# Side-chain chemistry at the interface between a minibinder and a HicB-like protein

A site made of open strands and loops poses a double chemical problem: its backbone needs hydrogen-bond partners, and its nonpolar side chains need shelter from water, even where charged groups lie beside them. Here the site belongs to a HicB-like antitoxin domain-containing protein from Chloroflexota, and the partner is a 91-residue minibinder. All structures and changes in binding described here are computed predictions rather than experimental observations.

Target sequence: MPNKKPSIEFKIDIIVKPDEGGFHAYCPALKGLHVGGDTKEEALQNARDAATAYLESLIKHGDPIPLRVVRRESKSVSSNISRYTEELKVACII

Starting binder: GNEFVFSPSLKVDKGLYYIEPRFKGKNMKALKASPNVFAVESEDFVIRFELDGEKGTIRALSEKEAKEKMKNYEEISLEEAERLMDERLNQ

Folding the sequences together gives this model.
Amino acid sequence: MPNKKPSIEFKIDIIVKPDEGGFHAYCPALKGLHVGGDTKEEALQNARDAATAYLESLIKHGDPIPLRVVRRESKSVSSNISRYTEELKVACII
Amino acid sequence: GNEFVFSPSLKVDKGLYYIEPRFKGKNMKALKASPNVFAVESEDFVIRFELDGEKGTIRALSEKEAKEKMKNYEEISLEEAERLMDERLNQ
């Protein structure tokens, strides 16, 4: 069924790395987004949820979204870093 | 077309992190107000884009806002809008 509330699909990179007996996840394109989890899968899901809320807030408040981000992640000293490209559905609140 | 995707050229640069918004709608058309201001209109939504360097604002407009604010936008094809926005984001 058609939805009168539009949604936008975003592709975004999420980085997950080991941290103090668990995992830490962040989005290089979204400043200040950092979450944790007991497993990689949990940290990734928490990051997906946080990124969705972050983008919804940017759109709702008319804040700039990085559309061409040129940030490079240097390889950390840890070999256990994982990168995920995620597709997020984000509601556009009028 | 049924889909509008911000430039795929932004995702071909190695080692870059980026965000790629994608929109799906019926009977979509594009509009342009200036070199930095665009909109995409469908049966279900109107999305306004304002570009500023490598960033931009994306805002859904109500039907009332669209009629009031977009009176002087020039209708262009979706393909032309994608090309112009990609060109703008690549400087």

Each step makes substitutions in the template, the best binder up to that point, and is compared with it.

## Strands 2 and 6

Step 1 makes P21H in binder strand 2, where proline rests against target Phe10 and Leu67. Predicted binding is about the same, and the template stays. His21 keeps both contacts and hydrogen-bonds to the backbone of target Pro66, but binder Glu54 loses its backbone bonds to the target, which may offset the gain.

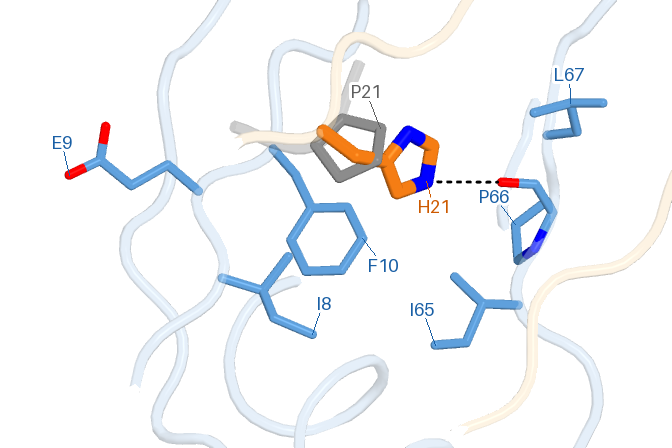
P21H is shown with the old side chain in gray, the new one in orange, and target residues, including Phe10, Pro66 and Leu67, in blue. Throughout, dashed lines are the polar contacts of just the one model drawn; only those that persist from model to model count as bonds in the text.

Step 2, T57Y, replaces a strand 6 threonine that touches target Gly62 and Pro64. Predicted affinity hardly changes, so threonine remains. The tyrosine lies against target Asp63 and Pro64, apparently trading one loop contact for another.

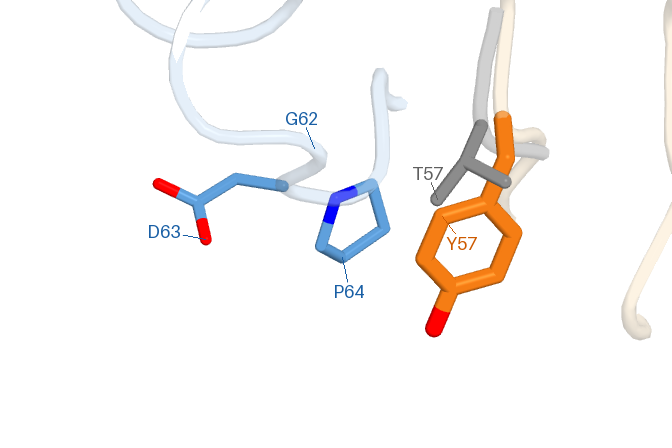
T57Y is shown beside target Gly62, Asp63 and Pro64.

Step 3 makes A60I in strand 6, where alanine only grazes target Pro6, Cys92 and Ile94. Predicted binding is much stronger, and this variant becomes the template. Ile60 meets target Ile8, Ile59 and Ile94, probably filling a hydrophobic space that a methyl group cannot. Backbone pairing also rearranges: binder Gly56 and Ile58 bond to target Leu67 and Ile65, while binder Glu54 lets go.

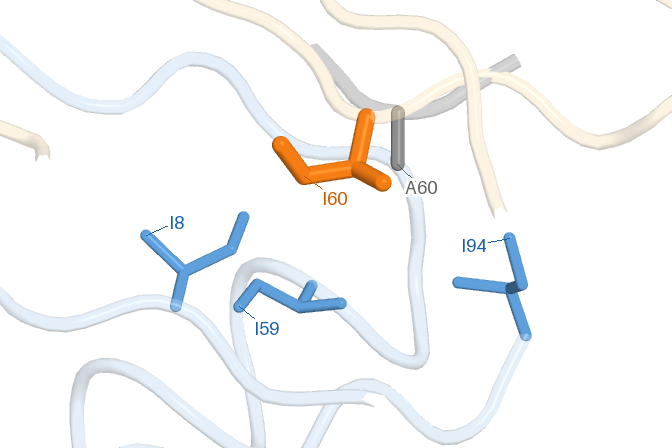
A60I is shown among target Ile8, Ile59 and Ile94, with the old binder laid onto the new pose.

## Strand 2 and its surroundings

Step 4 combines Y17D and E20W in strand 2 with G56M in a loop. Binder Tyr17 spreads over target Asp13, Ile15, Pro28, Val69, Arg71 and Arg83, binder Glu20 touches target Lys11, and binder Gly56 pairs with the backbone of target Leu67. The variant comes out far behind in the prediction and is dropped.

Asp17 forms salt bridges with target Arg71 and Arg83, but gives up most of the ring's packing and sits near the like charge of target Asp13. Trp20 and Met56 both lean on target Leu67, and the pose shifts. Lost aromatic coverage is a plausible cause, though the substitutions cannot be separated.

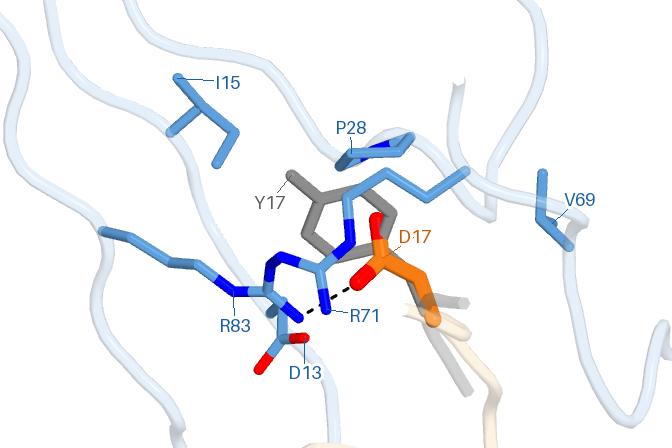
Y17D is shown with target Asp13, Ile15, Pro28, Arg71 and Arg83.

Step 5 makes E20I alone, replacing the glutamate that lies along target Lys11. Predicted affinity is essentially unchanged, and the template stays. Ile20 keeps the backbone bond to that lysine without the packing, suggesting that the side-chain contact matters little here.

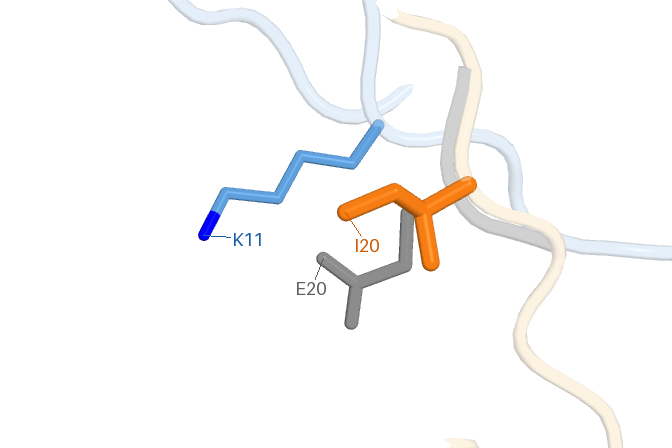
E20I is shown next to target Lys11.

Step 6, I19L, alters a strand 2 residue nestled among target Phe10, Ile12, Ala29 and Pro66. The variant comes out level in the prediction and is not kept. Leucine exchanges target Ala29 for Leu55, so this pocket seems to accept either aliphatic shape.

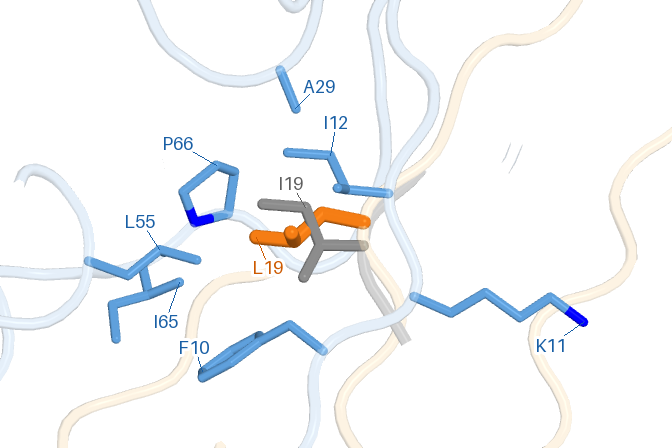
I19L is shown among target Phe10, Ile12, Ala29, Leu55 and Pro66.

Step 7 makes L16E, Y17N and I19Y in strand 2. Binder Leu16 touches target Val70, Tyr17 covers the patch around target Ile15 and Pro28, and Ile19 occupies the pocket by target Phe10. Predicted binding is weaker, and the template stays. Glu16 forms a salt bridge with target Arg68, Asn17 retains only target Arg71, and Tyr19 moves out to target Leu67, Arg68 and Val69. The pose shifts and backbone pairing with target Lys11 disappears, suggesting that the strand no longer seats as before.

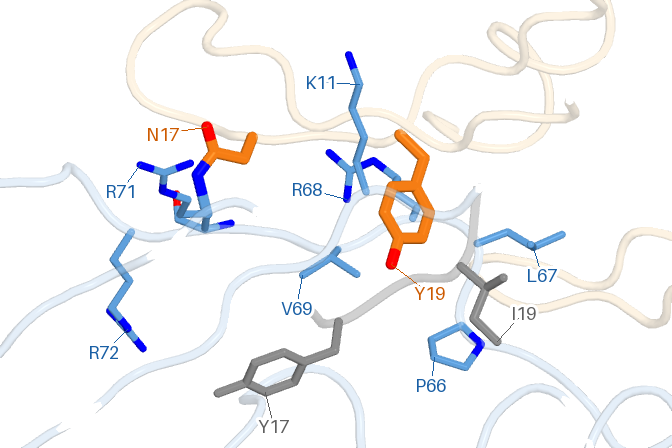
I19Y and Y17N are shown near target Leu67, Arg68, Val69 and Arg71, with the old binder laid onto the new pose.

## Helix 2 and the strand contacts

Step 8 combines L10F, E20I and R88F. Binder Leu10, in a loop, touches target Arg68, binder Glu20 touches target Lys11, and Arg88 in binder helix 2 has no lasting contact with the target. Predicted affinity increases greatly, and all three substitutions enter the template.

Phe88 lies against target Leu67 and Arg68 and makes a backbone hydrogen bond to the latter. Phe10 has no consistent target partner, and Ile20 keeps just its backbone bond. The new helix contact is the most visible explanation, especially as E20I alone is neutral, but no variant isolates R88F.

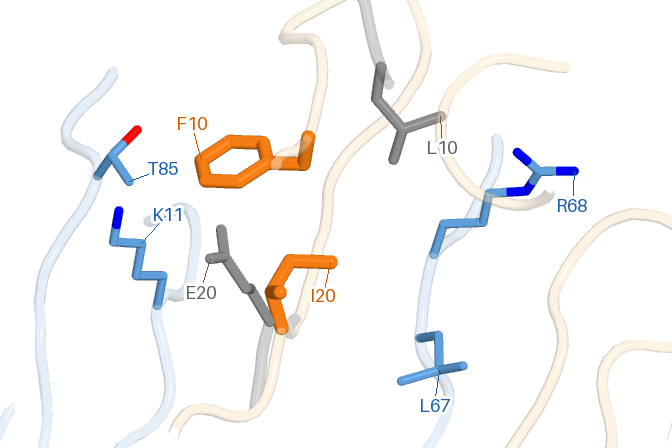
E20I and L10F are shown with target Lys11, Leu67, Arg68 and Thr85.

Step 9 makes I20Y, R22K and R59E. In binder strand 2, Ile20 pairs with the backbone of target Lys11 and Arg22 forms a salt bridge with target Glu9. In strand 6, Arg59 hydrogen-bonds to the backbone of target Gly62 and touches target Pro64. The result is a poorer predicted binder and is set aside.

Tyr20 adds packing against target Lys11. Lys22 moves its salt bridge to target Glu87 and approaches the like charge of target Lys11, while Glu59 disengages from the target. Losing either arginine could contribute.

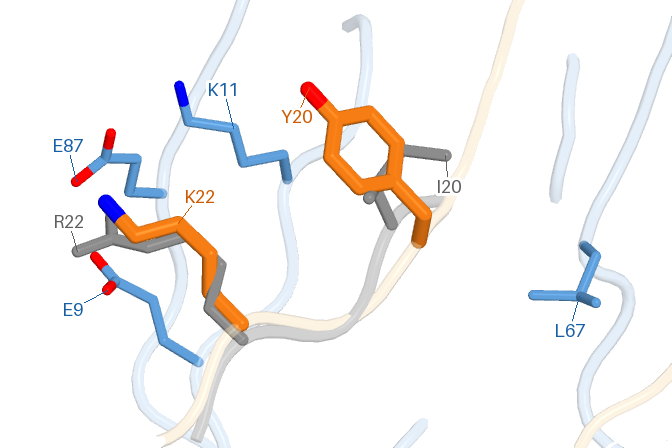
R22K and I20Y are shown with target Glu9, Lys11, Leu67 and Glu87.

## The nonpolar surface around target Ile8 and Phe10

Step 10, I60V, shortens the side chain that meets target Ile8, Ile59 and Ile94. Predicted binding holds steady, and isoleucine stays. Valine loses target Ile8 but keeps the other partners, which appears sufficient.

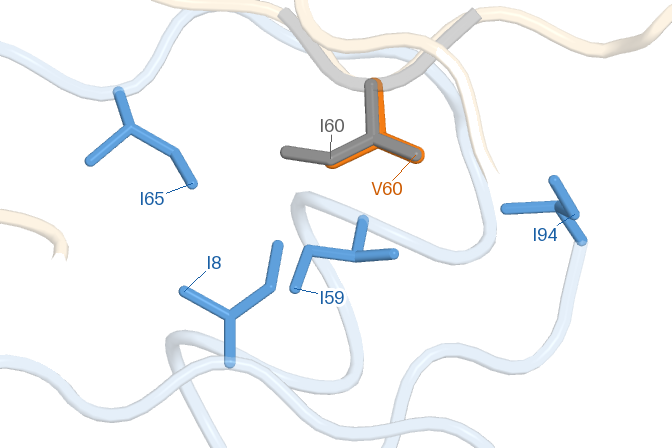
I60V is shown with target Ile8, Ile59, Ile65 and Ile94.

Step 11 makes I58R in strand 6, where isoleucine contacts target Phe10, Ile65 and Leu67. Predicted affinity decreases sharply, and the variant is dropped. Arginine reaches the same residues, so the likely cost is placing a charge in nonpolar surroundings. Binder Tyr18 and Lys55 also lose backbone bonds to target Asp13 and Arg68, respectively.

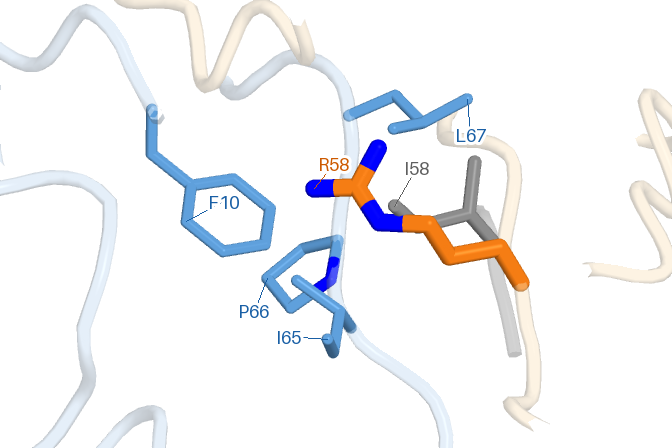
I58R is shown against target Phe10, Ile65, Pro66 and Leu67.

Step 12, I58T, replaces the same isoleucine beside target Phe10, Ile65 and Leu67. The prediction is about level, and the template stays. Threonine no longer reaches target Phe10 but keeps the other contacts and the backbone bond to target Ile65. A small, neutral, branched residue seems tolerable where a long, charged one is not.

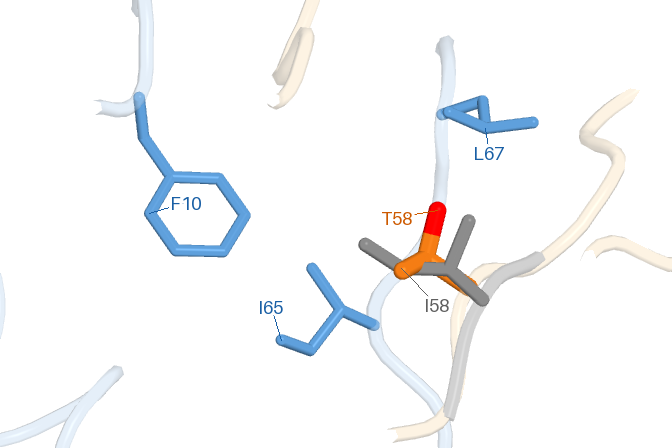
I58T is shown against target Phe10, Ile65 and Leu67.

Step 13 joins I19Y to the loop substitutions D44E and K55Y. Binder Ile19 now touches target Phe10, Ile12, Ala29, Leu30 and Ile65. Binder Asp44 contacts target Pro6 and forms a salt bridge with target Lys4, and binder Lys55 pairs with the backbone of target Arg68. Predicted binding is much weaker, so none is carried forward.

Tyr19 stays in the pocket and also reaches target Leu55 and Leu67, but its binder neighbor Tyr18 loses backbone pairing with target Asp13. Glu44 lacks the salt bridge, and Tyr55 swaps its backbone bond for packing. A bulky, polar-tipped ring may strain the pocket, although the loop changes could share the blame.

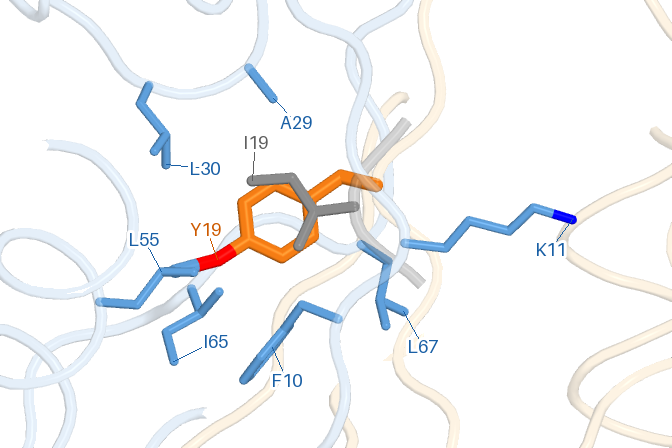
I19Y is shown among target Phe10, Ala29, Leu30, Leu55, Ile65 and Leu67.

## Loops near target Arg68 and Arg83

Step 14, Q91A, trims the binder's C-terminal residue, which only brushes target Arg68. Predicted affinity is about the same, and glutamine stays. Alanine makes an equally marginal contact, consistent with a minor role for this position.

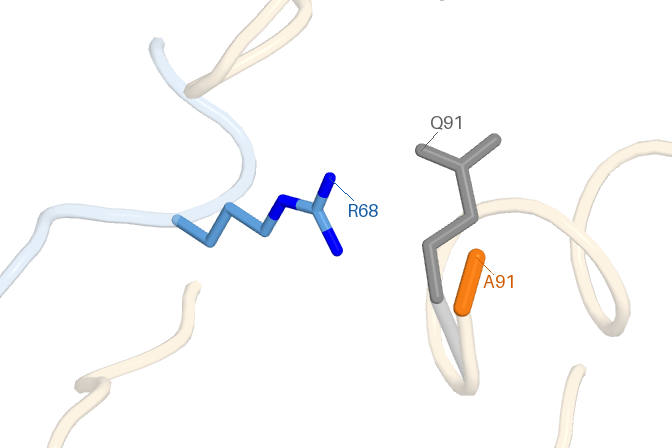
Q91A is shown near target Arg68.

Step 15, D13K, reverses the charge of a binder loop residue in faint contact with target Arg83. The variant comes out ahead in the prediction and becomes the template. Lys13 is just as loosely associated with that arginine, so the contacts do not explain the gain.

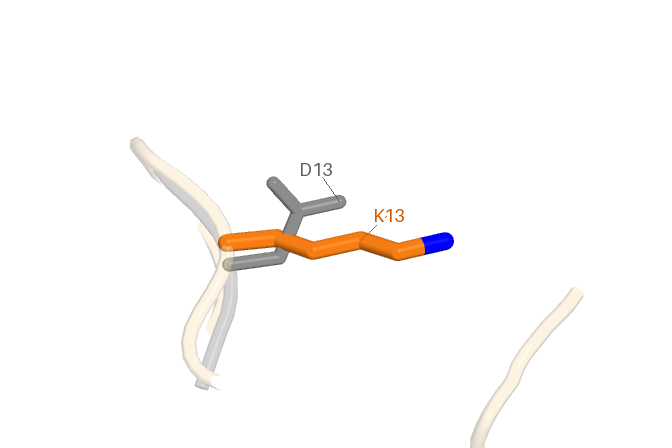
D13K is shown with no target residue close enough to be drawn.

Step 16 makes K55Y alone, at the loop residue paired with the backbone of target Arg68. Predicted binding barely moves, and lysine stays. Tyr55 keeps the bond and adds packing against that arginine, perhaps offset by losses elsewhere, including the contact of binder Phe88 with target Leu67. This points toward I19Y or D44E as the larger problem in step 13.

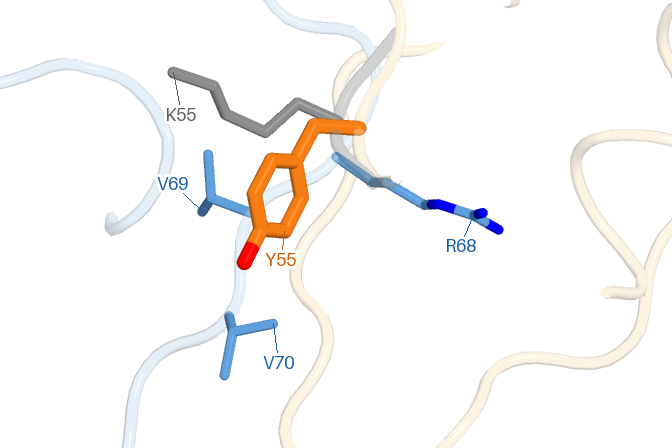
K55Y is shown beside target Arg68, Val69 and Val70.

## The target's Glu9–Lys11 strand and Gly62–Leu67 loop

Step 17, T57I, changes the strand 6 threonine resting on target Pro64 and Ile65. The variant is a comparable predicted binder and is not kept. Isoleucine touches the same residues, suggesting that the hydroxyl is dispensable.

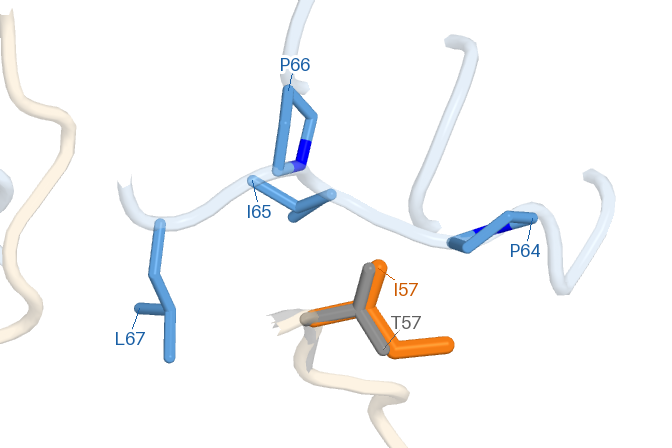
T57I is shown with target Pro64, Ile65, Pro66 and Leu67.

Step 18 combines I20E, T57I and R59L. Binder Ile20 pairs with the backbone of target Lys11, Thr57 touches target Pro64 and Ile65, and Arg59 engages target Gly62 and Pro64. Predicted affinity decreases greatly, and the template stays.

Glu20 gains a salt bridge with target Lys11, but Ile57 and Leu59 touch only target Pro64, and binder Ile58 loses target Phe10. Because T57I and the earlier Glu–Ile exchange at position 20 are each neutral alone, suspicion falls on the lost Arg59 hydrogen bond. A combined effect remains possible.

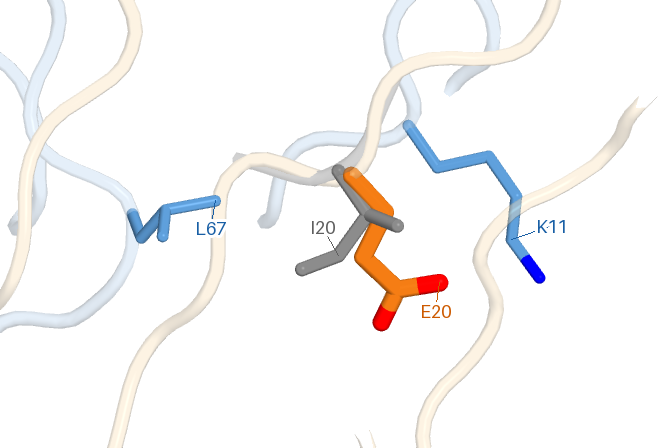
I20E is shown with target Lys11 and Leu67.

Step 19 makes I19Y, F23Y and G56I. Binder Ile19 fills the pocket by target Phe10 and Ile12, Phe23 in binder strand 2 has no persistent target contact, and Gly56 pairs with the backbone of target Leu67. The variant is a far poorer predicted binder and is dropped.

Tyr19 touches only target Phe10 and Leu67, and Tyr23 skims target Ser7. Ile56 leans on target Leu67 and moves its backbone bond to target Ile65. Poor pocket filling or crowding at the former glycine could each explain the loss.

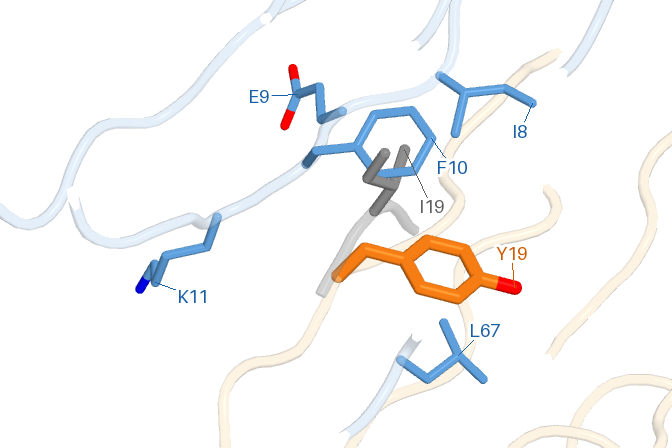
I19Y is shown near target Ile8, Glu9, Phe10, Lys11 and Leu67, with the old binder laid onto the new pose.

## The whole interface

The best design overall is the template from step 15, carrying L10F, D13K, E20I, A60I and R88F. Its predicted binding is much stronger than that of the starting binder, and its interface is modelled with confidence.

Final binder: GNEFVFSPSFKVKKGLYYIIPRFKGKNMKALKASPNVFAVESEDFVIRFELDGEKGTIRILSEKEAKEKMKNYEEISLEEAERLMDEFLNQ

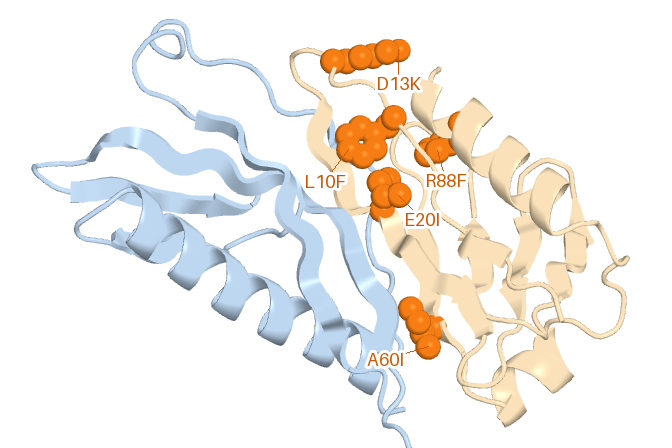
The final complex is shown with the target in pale blue, the binder in pale orange, and side chains that differ from the start as orange spheres.

The predictions favor a binder whose strand 2 pairs with the backbone of target Glu9, Lys11 and Asp13 on one side and Leu67 and Val69 on the other, while binder residues 55–58 follow the target's Ile65–Arg68 segment. On this framework they favor aliphatic side chains: isoleucine or leucine at binder position 19, isoleucine or valine rather than alanine at 60, and isoleucine at 58, where threonine is tolerated. Lysine is preferred to aspartate at binder position 13, for no evident structural reason.

Evidence from combined substitutions also supports broad aromatic contacts from binder Tyr17 and Phe88, a hydrogen-bonding arginine at 59, and glycine at 56. Binder positions 20, 21, 55, 57 and 91 accept the single substitutions tried. The clearest thing to avoid is arginine at binder position 58. Tyrosine at 19 and small polar residues at 17 also appear only in poorer predicted binders, and added salt bridges do not rescue variants that give up packing or hydrogen bonds.